# Shaping a two-helix minibinder against Ptr1

Ptr1 is a helix-turn-helix transcriptional regulator from Alphaproteobacteria, and the sequence used here may be a single domain of it. The binding site is largely helical and has two main patches. One is rich in charged side chains, with a tryptophan beside them. The other displays a tyrosine and several greasy residues around a glutamate.

Target sequence: MKIILDQLDRTLLQELSRNARLSWRELASLTDVSAPTVRDRIKRLEDTGVITGFGVELSPIELGYTLEAIVRFKPFPGKVYLLAEKIIMSDRIVQCDKVTGEDAFVARMLLKDISELDGLLEDFSTHASTQTAIVKSSPVRMRPPPLD

The starting design is a 90-residue minibinder, two helices joined by a loop: SDEIDAEYARLFRFLVRQIISKVKEEFVRFESTLARYRADDADADDEEIEADNRRSALRQLRRRVGRVLEEGAEELRDLVKEYEEVKRQQ

Structure prediction before any mutation:
Amino acid sequence: MKIILDQLDRTLLQELSRNARLSWRELASLTDVSAPTVRDRIKRLEDTGVITGFGVELSPIELGYTLEAIVRFKPFPGKVYLLAEKIIMSDRIVQCDKVTGEDAFVARMLLKDISELDGLLEDFSTHASTQTAIVKSSPVRMRPPPLD
Amino acid sequence: SDEIDAEYARLFRFLVRQIISKVKEEFVRFESTLARYRADDADADDEEIEADNRRSALRQLRRRVGRVLEEGAEELRDLVKEYEEVKRQQ
């Protein structure tokens, strides 16, 4: 199903992306419409699945995770679900996608320092080969897609 | 072998537990959504508005739980398919 956003929808999404703690009243003031109108629009955006939730953004660095690694896992034959289980249970993997091709998994893993890397990877060694890159910088972090 | 059977049974149970956990999280989200509506809406105590808020939260719950169950069923079917292929190789 395809949703079409009007200008009010786009403005509300932009404002909430900058500050999700804005109330309906505050959003109404910013958009020059009534608070009930804002409420109905936000509820519609939630009902249709455009807004998936509200949360907080955290700094891994300030939590002690000074490095991020991008790990590509290539599971050994017959090991796809054993590997997936290990990935799901690892609390250092904060994002993982199964990508097209050879059933590869691409993960973002948090490290407190580089010395942890070999030990963390060893947990997967019986299920997959790995290729690892350390993130040097992140010029783009997750952000809203174009709303047009 | 019996070892393969036991391993896939364990993996199946693991996936079922993940589905259950995700459904439980959606119920927590449902309650959080209702609480947010009550906090943000000055008229939330009005009977008609409260009913509308509840219907909205329930629609969201149904949609999200439905997605969890659909994705979970797909994963379970894929696991069974892999098990059947492994058994054919024996």
């Amino acid at each position: 199903m395809k949703i079409i956003l009007d200008q009010l929808d786009r403005t509300l999404l932009q404002e909430l992306s900058r500050n999700a703690r804005l109330s309906w009243r505050e959003l109404a003031s910013l958009t020059d419409v009534s608070a009930p109108t804002v409420r109905d629009r936000i509820k519609r955006l939630e009902d249709t699945g455009v807004i998936t939730g509200f949360g907080v953004e955290l700094s891994p660095i300030e939590l002690g995770y000074t490095l991020e690694a991008i790990v590509r896992f290539k599971p050994f034959p017959g090991k796809v679900y054993l590997l997936a289980e290990k990935i799901i249970m690892s609390d250092r993997i904060v994002q993982c996608d199964k990508v097209t091709g050879e059933d590869a998994f691409v993960a973002r893993m948090l490290l407190k320092d580089i010395s942890e890397l070999d030990g963390l990877l060893e947990d997967f060694s019986t299920h997959a080969s790995t290729q690892t890159a350390i993130v040097k910088s992140s010029p783009v972090r997750m952000r809203p897609p174009p709303l047009d | 072998s019996d070892e393969i059977d036991a391993e896939y049974a364990r993996l199946f149970r693991f996936l079922v537990r993940q589905i259950i956990s995700k459904v439980k999280e959606e119920f927590v989200r449902f309650e959080s959504t209702l609480a947010r509506y009550r906090a943000d809406d000055a008229d939330a105590d009005d009977e008609e508005i409260e009913a509308d808020n509840r219907r909205s939260a329930l629609r969201q719950l149904r949609r999200r739980v439905g997605r969890v169950l659909e994705e979970g069923a797909e994963e379970l079917r894929d696991l069974v398919k892999e098990y059947e292929e492994v058994k054919r190789q024996q």

Every structure and binding effect described here comes from computation, not experiment. Each trial makes one or two swaps in the template, meaning the best design so far, and is judged against it.

## The charged patch and the tyrosine patch

Trial 1 is S56→H, on the binder's second helix, where the serine hydrogen-bonds to target D47. Predicted affinity rises. The histidine keeps that bond and also lies against target K43 and D47, probably because its ring covers surface that serine cannot reach while still offering a polar group. Binder Y37 loses touch with target W24, and binder D52 loses its salt bridge to target K43, but the overall gain makes this design the template.

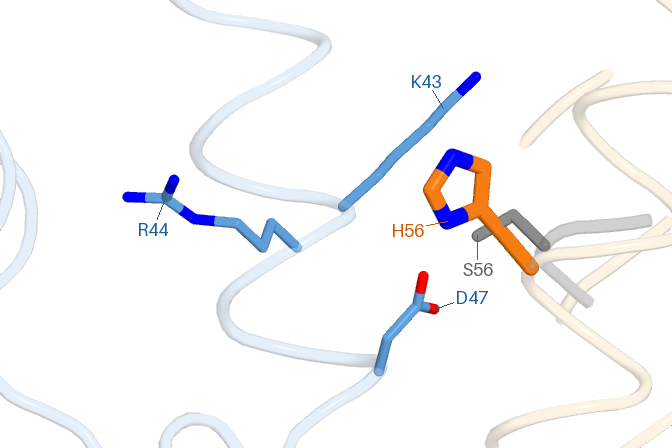
Binder swap S56→H beside target K43, R44 and D47, with the old side chain in gray, the new one in orange and target residues in blue. These views use one predicted model apiece and draw its polar contacts as dashes; a bond that most other predictions lack is treated as absent in the text.

Trial 2 combines R36→F/E82→S. On the first helix, binder R36 forms a salt bridge with target E46 and rests on target F54, while binder E82, on the second, sits against target G78. The modelled interface deteriorates sharply, and the binder can no longer be placed reliably. Phenylalanine cannot pair with a carboxylate and serine has little reach, so either swap could contribute. Neither is kept.

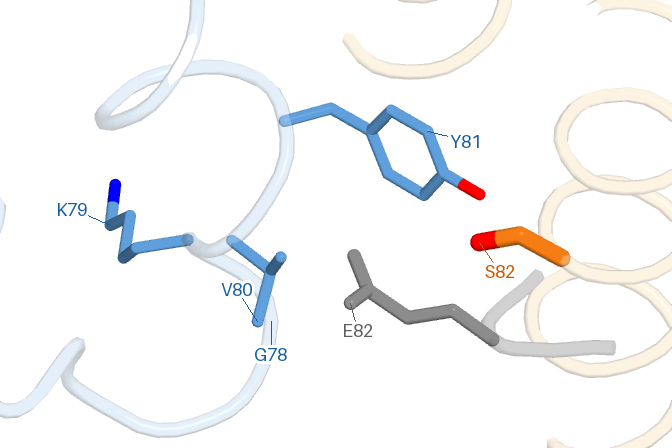
Binder swap E82→S, shown with target G78, K79, V80 and Y81.

Trial 3, R63→A/D78→A, shortens two side chains on the second helix. Binder R63 lies against target T48 and hydrogen-bonds to its backbone, whereas binder D78 only grazes target Y81. The pair is predicted to be harmful, leaving the binding geometry uncertain. The arginine had more to lose, which makes it the likelier cause, though the swaps are not tested apart. The template stands.

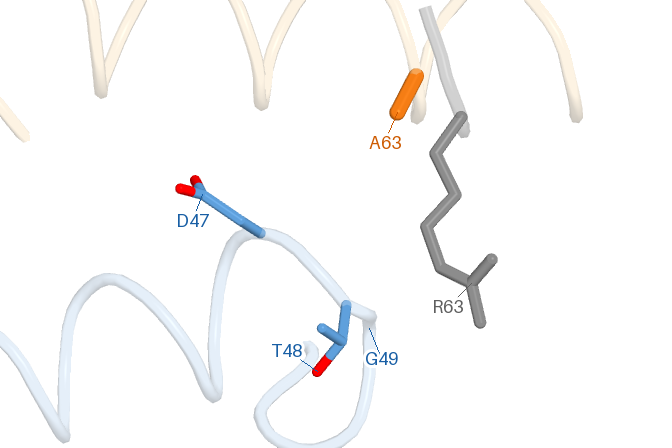
Binder swap R63→A, near target D47, T48 and G49.

## Along the first helix and into the loop

Trial 4 makes F14→E/Y37→R. Binder F14 nestles against target E85, I88 and M89, and binder Y37 leans on target K43 while hydrogen-bonding to E46. Predicted affinity falls steeply, with no dependable model of the complex, and the pair is dropped. Both swaps plausibly clash with their surroundings: one puts an acid beside greasy residues and another acid, and the other brings a positive charge close to a lysine.

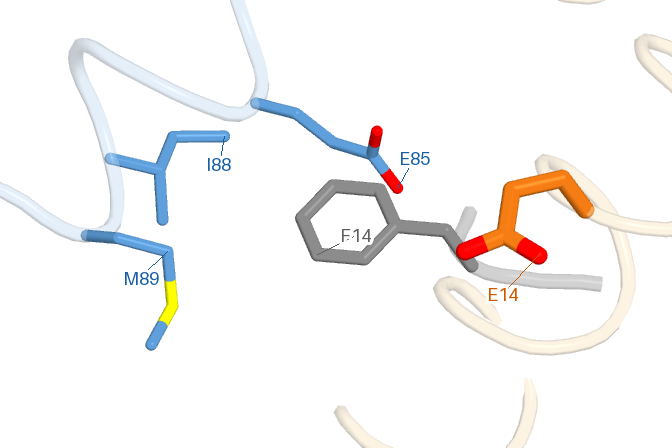
Binder swap F14→E, with target E85, I88 and M89.

Trial 5 is R36→I alone, replacing the binder arginine that reaches target E46 and F54. The modelled interface deteriorates, and no trustworthy placement emerges, so the arginine stays. This time the loss belongs to a single position. Isoleucine is hydrophobic but shorter and uncharged, which suggests that a greasy side chain cannot substitute for arginine's reach and salt bridge.

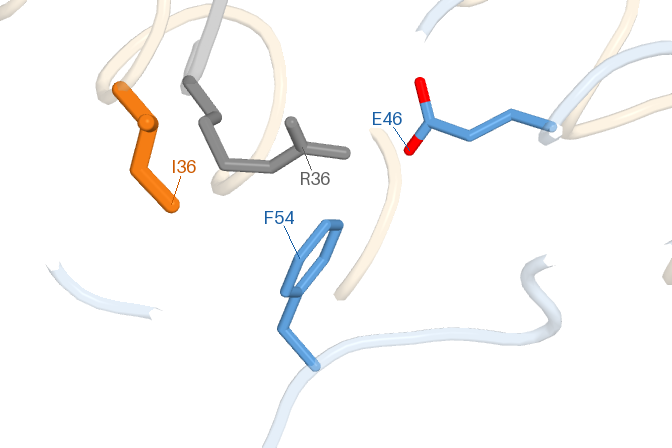
Binder swap R36→I, next to target E46 and F54.

Trial 6 moves into the binder's loop with A42→S, where the alanine just brushes target R25. The swap is predicted to be harmless, but brings no gain and is not adopted. The serine makes no lasting contact with the target, so one small side chain seems to serve about as well as another here.

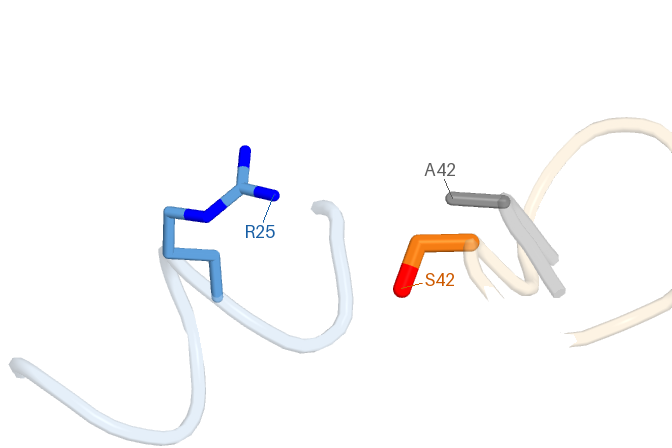
Binder swap A42→S, with target R25.

## Around target E46, D47 and T52

Trial 7 pairs R36→S/H56→S. Binder R36 engages target E46 and F54, and binder H56 covers target K43 and D47, with a hydrogen bond to the latter. Predicted affinity falls a long way, and the binder's position becomes unclear. This fits the earlier single swaps, since it undoes the gain from histidine and again removes the arginine's charge and length. Both template residues remain.

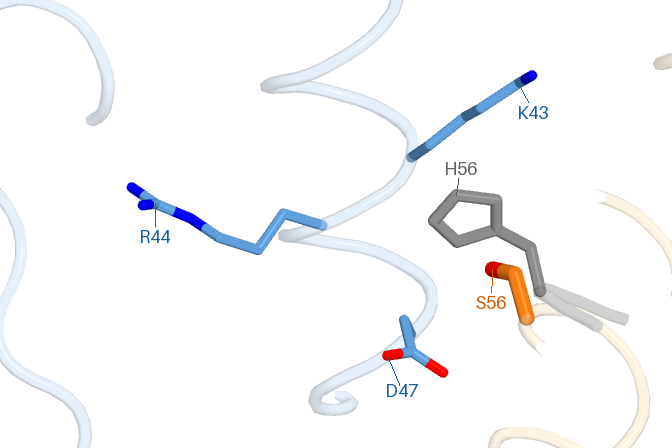
Binder swap H56→S, beside target K43, R44 and D47.

Trial 8 is E7→Y/R64→Q. Binder E7, early in the first helix, touches target L82, and binder R64, on the second, hydrogen-bonds to the backbone of target T52. The combination is predicted to be very harmful and is discarded. Without a credible model of the complex, the cause is open: tyrosine may be too bulky for its spot, or glutamine too short to reach the backbone.

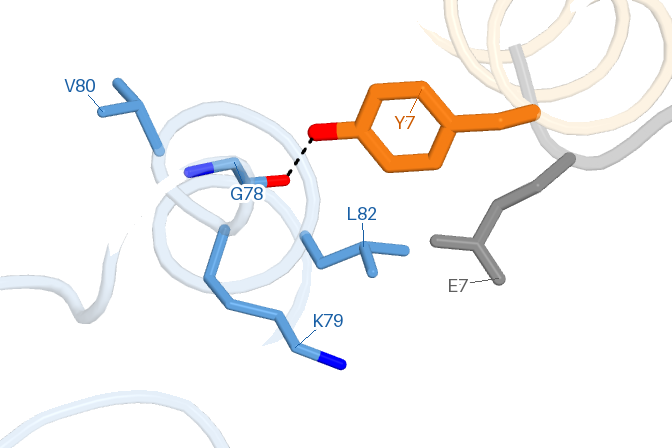
Binder swap E7→Y, with target G78, K79, V80 and L82.

Trial 9, H56→W, enlarges the binder ring that lies on target K43 and D47 and hydrogen-bonds to D47. Predicted affinity falls, and the binder finds no well-defined position. Histidine, which stays, has now outperformed both a smaller and a larger residue. Position 56 appears to suit a compact polar ring, with tryptophan perhaps too big to fit while keeping the hydrogen bond.

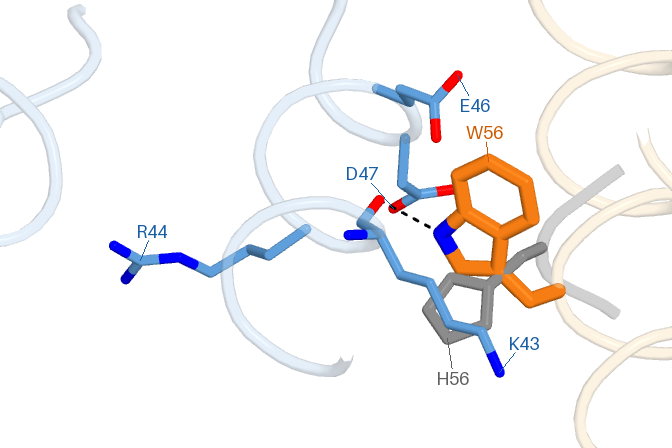
Binder swap H56→W, among target K43, R44, E46 and D47.

## Target Y81 and W24

Trial 10 tries L15→M on the first helix, where the binder's leucine rests against target Y81. The modelled interface holds steady. Methionine touches the same tyrosine, as one might expect of a similarly sized hydrophobic side chain. With nothing gained, the template keeps leucine.

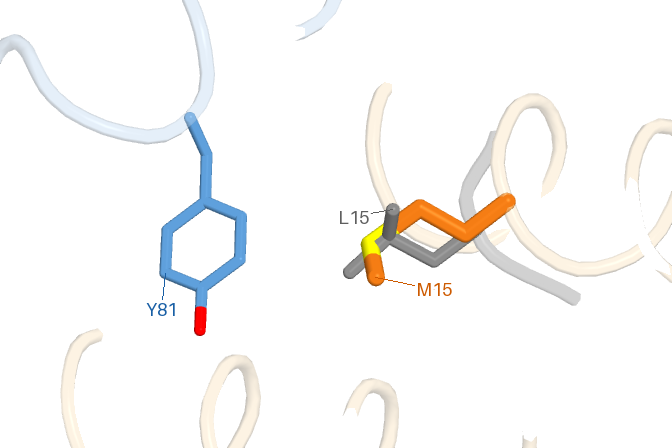
Binder swap L15→M, against target Y81.

Trial 11 is D40→Q/L79→M. Binder D40, at the end of the first helix, contacts target W24, and binder L79, on the second, contacts target Y81. Together they are predicted to be helpful, and both enter the template. Each new residue keeps its predecessor's partner, and binder Y37 regains its contact with target W24. A neutral amide may suit the tryptophan better than an acid does, or flexible methionine may settle better on the tyrosine, but the trial cannot separate the two.

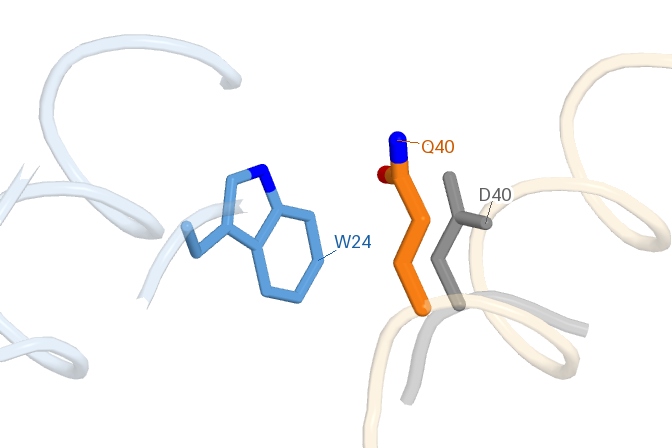
Binder swap D40→Q, beside target W24.

## The basic residues and target I88

Trial 12 makes N53→D/E75→D on the second helix. Binder N53 hydrogen-bonds to target R39 and K43, and binder E75 lies against target Y81. Predicted affinity is essentially unchanged, so the template is too. D53 forms a salt bridge with target K43, as does binder D52, and binder Q40 gains a hydrogen bond to the backbone of target W24. The shorter D75, however, hardly reaches the tyrosine. A gain at one patch may be cancelling a loss at the other.

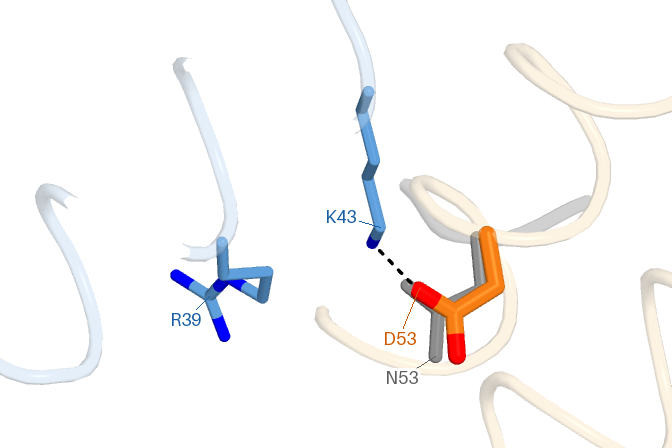
Binder swap N53→D, with target R39 and K43.

Trial 13 combines Q18→Y/A42→E. Binder Q18, on the first helix, only skims target I88, and A42, in the loop, has no consistent partner. The modelled interface improves greatly, and this becomes the template. Y18 now sits firmly on target I88, and E42 forms a salt bridge with target R25. Binder E75 also gains a hydrogen bond to target Y81, while binder L15 loses contact with that ring.

Both swaps make chemical sense, though their shares of the gain are unknown. An aromatic ring offers isoleucine a broad nonpolar face, and glutamate has the length and charge to engage an arginine, which alanine and serine lack.

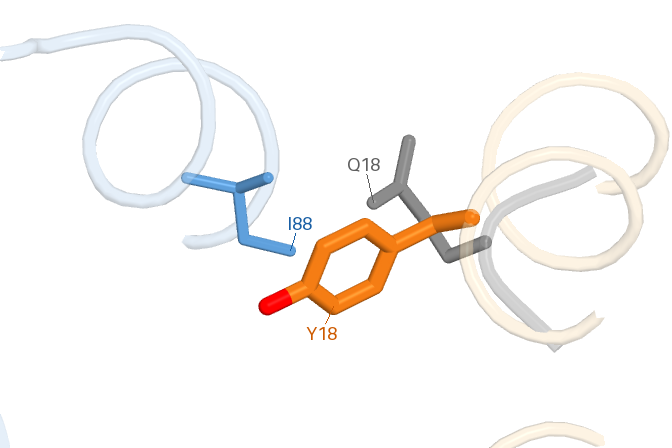
Binder swap Q18→Y, against target I88.

Trial 14 is N53→D/E84→R, both on the second helix. In the current template, binder N53 hydrogen-bonds to target K43, and binder E84 has no regular contact with the target. Predicted affinity rises, and both swaps are carried forward. D53 forms salt bridges with target R39 and K43. Binder L15 returns to target Y81, and binder Q40 gains contact with target S23 and a hydrogen bond to the W24 backbone.

An acid facing basic residues is an appealing explanation, but this aspartate brought no net gain in trial 12, with a different companion swap and template. R84 still has no steady partner on the target, so the contacts do not explain any part it plays.

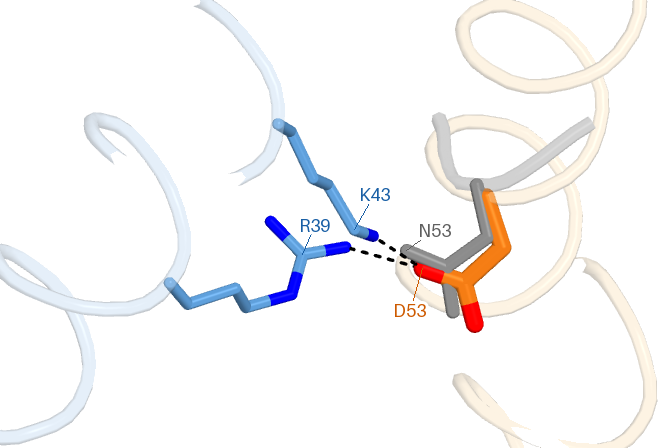
Binder swap N53→D, facing target R39 and K43.

## Packing at the two ends of the site

Trial 15 makes F14→W/M79→N. Binder F14 fits against target E85, I88 and M89, and binder M79 against target Y81. The modelled interface deteriorates badly, and the pair is set aside. Both new residues touch the same partners as before, but binder L15 and E82 stop packing against target Y81, and binder Q40 slips off target S23. New hydrogen bonds from Q40 to target W24 and from E82 to the Y81 backbone evidently do not compensate. The larger ring may shift the helix, or polar asparagine may be a poor neighbor for the tyrosine's face.

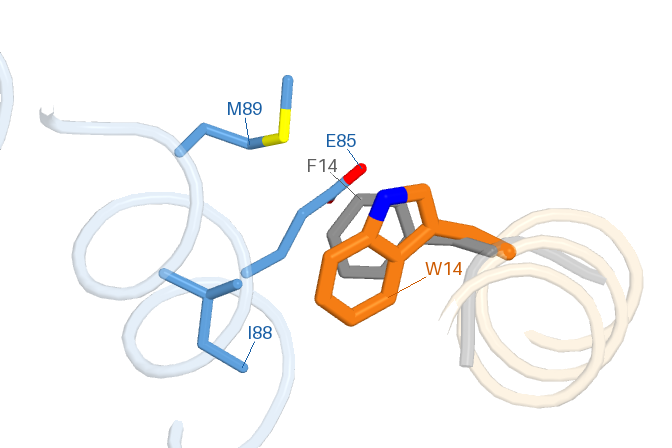
Binder swap F14→W, with target E85, I88 and M89.

Trial 16 is Y8→Q/Q40→Y. Binder Y8, on the first helix, hydrogen-bonds to the backbone of target G78. Binder Q40 touches target S23 and W24 and hydrogen-bonds to the W24 backbone. The swaps are predicted to be harmful and are not kept. Q8 has no stable contact, and Y40 retains only the packing against target W24. Binder D52 also loses its salt bridge to target K43, and binder E82 its packing on target Y81. The missing backbone hydrogen bonds are a likely cause, though neither swap can be singled out.

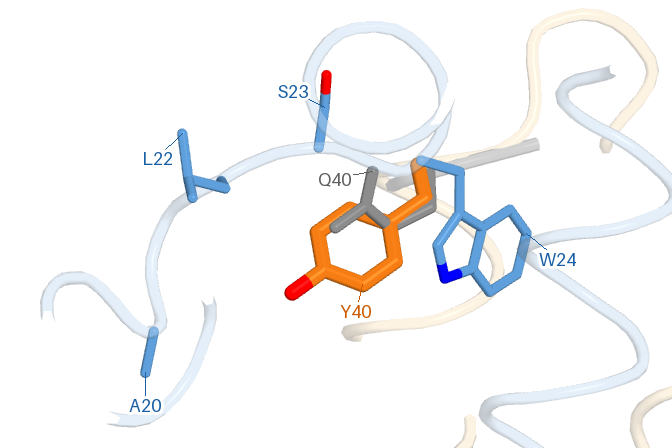
Binder swap Q40→Y, near target A20, L22, S23 and W24.

## What Ptr1 wants from a binder

The best design comes from trial 14 and carries Q18→Y/D40→Q/A42→E/N53→D/S56→H/L79→M/E84→R. Its predicted affinity is far above that of the starting design, and its interface is modelled with confidence.

Final sequence: SDEIDAEYARLFRFLVRYIISKVKEEFVRFESTLARYRAQDEDADDEEIEADDRRHALRQLRRRVGRVLEEGAEELRDMVKEYREVKRQQ

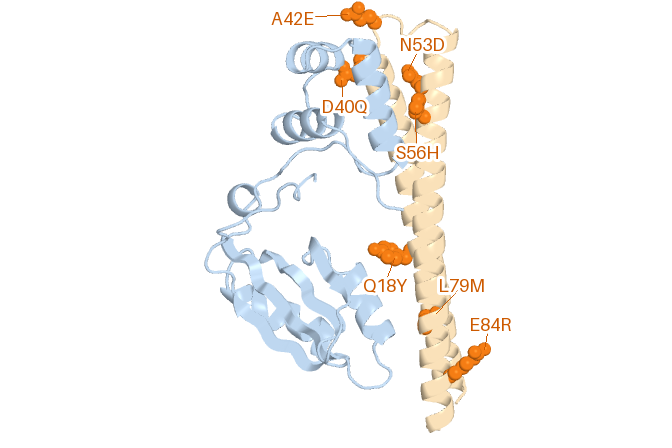
The whole final complex, with the target in pale blue, the binder in pale orange and the side chains that differ from the start as orange spheres.

At the charged patch, the predictions favor side chains with matching charge and enough reach. The clearest evidence, from single swaps, supports arginine at binder position 36, against target E46 and F54, and histidine at 56, against target K43 and D47. Paired swaps suggest acids at binder 42 and 53, facing target R25, R39 and K43.

At the tyrosine patch, they favor hydrophobic packing: binder F14 and Y18 over target I88, with leucine or methionine at 15 and methionine at 79 against target Y81. Binder Y8, Q40, R63 and R64 hydrogen-bond to the target's backbone, and binder Y37 to the E46 side chain. These look worth keeping, although each was changed only alongside another residue.

The predictions argue against giving up the arginine at 36, shortening side chains that reach the target's backbone, and putting charged or small polar residues at the hydrophobic contacts. They also caution against bulk for its own sake, since tryptophan fares worse at 56 alone and at 14 as part of a pair.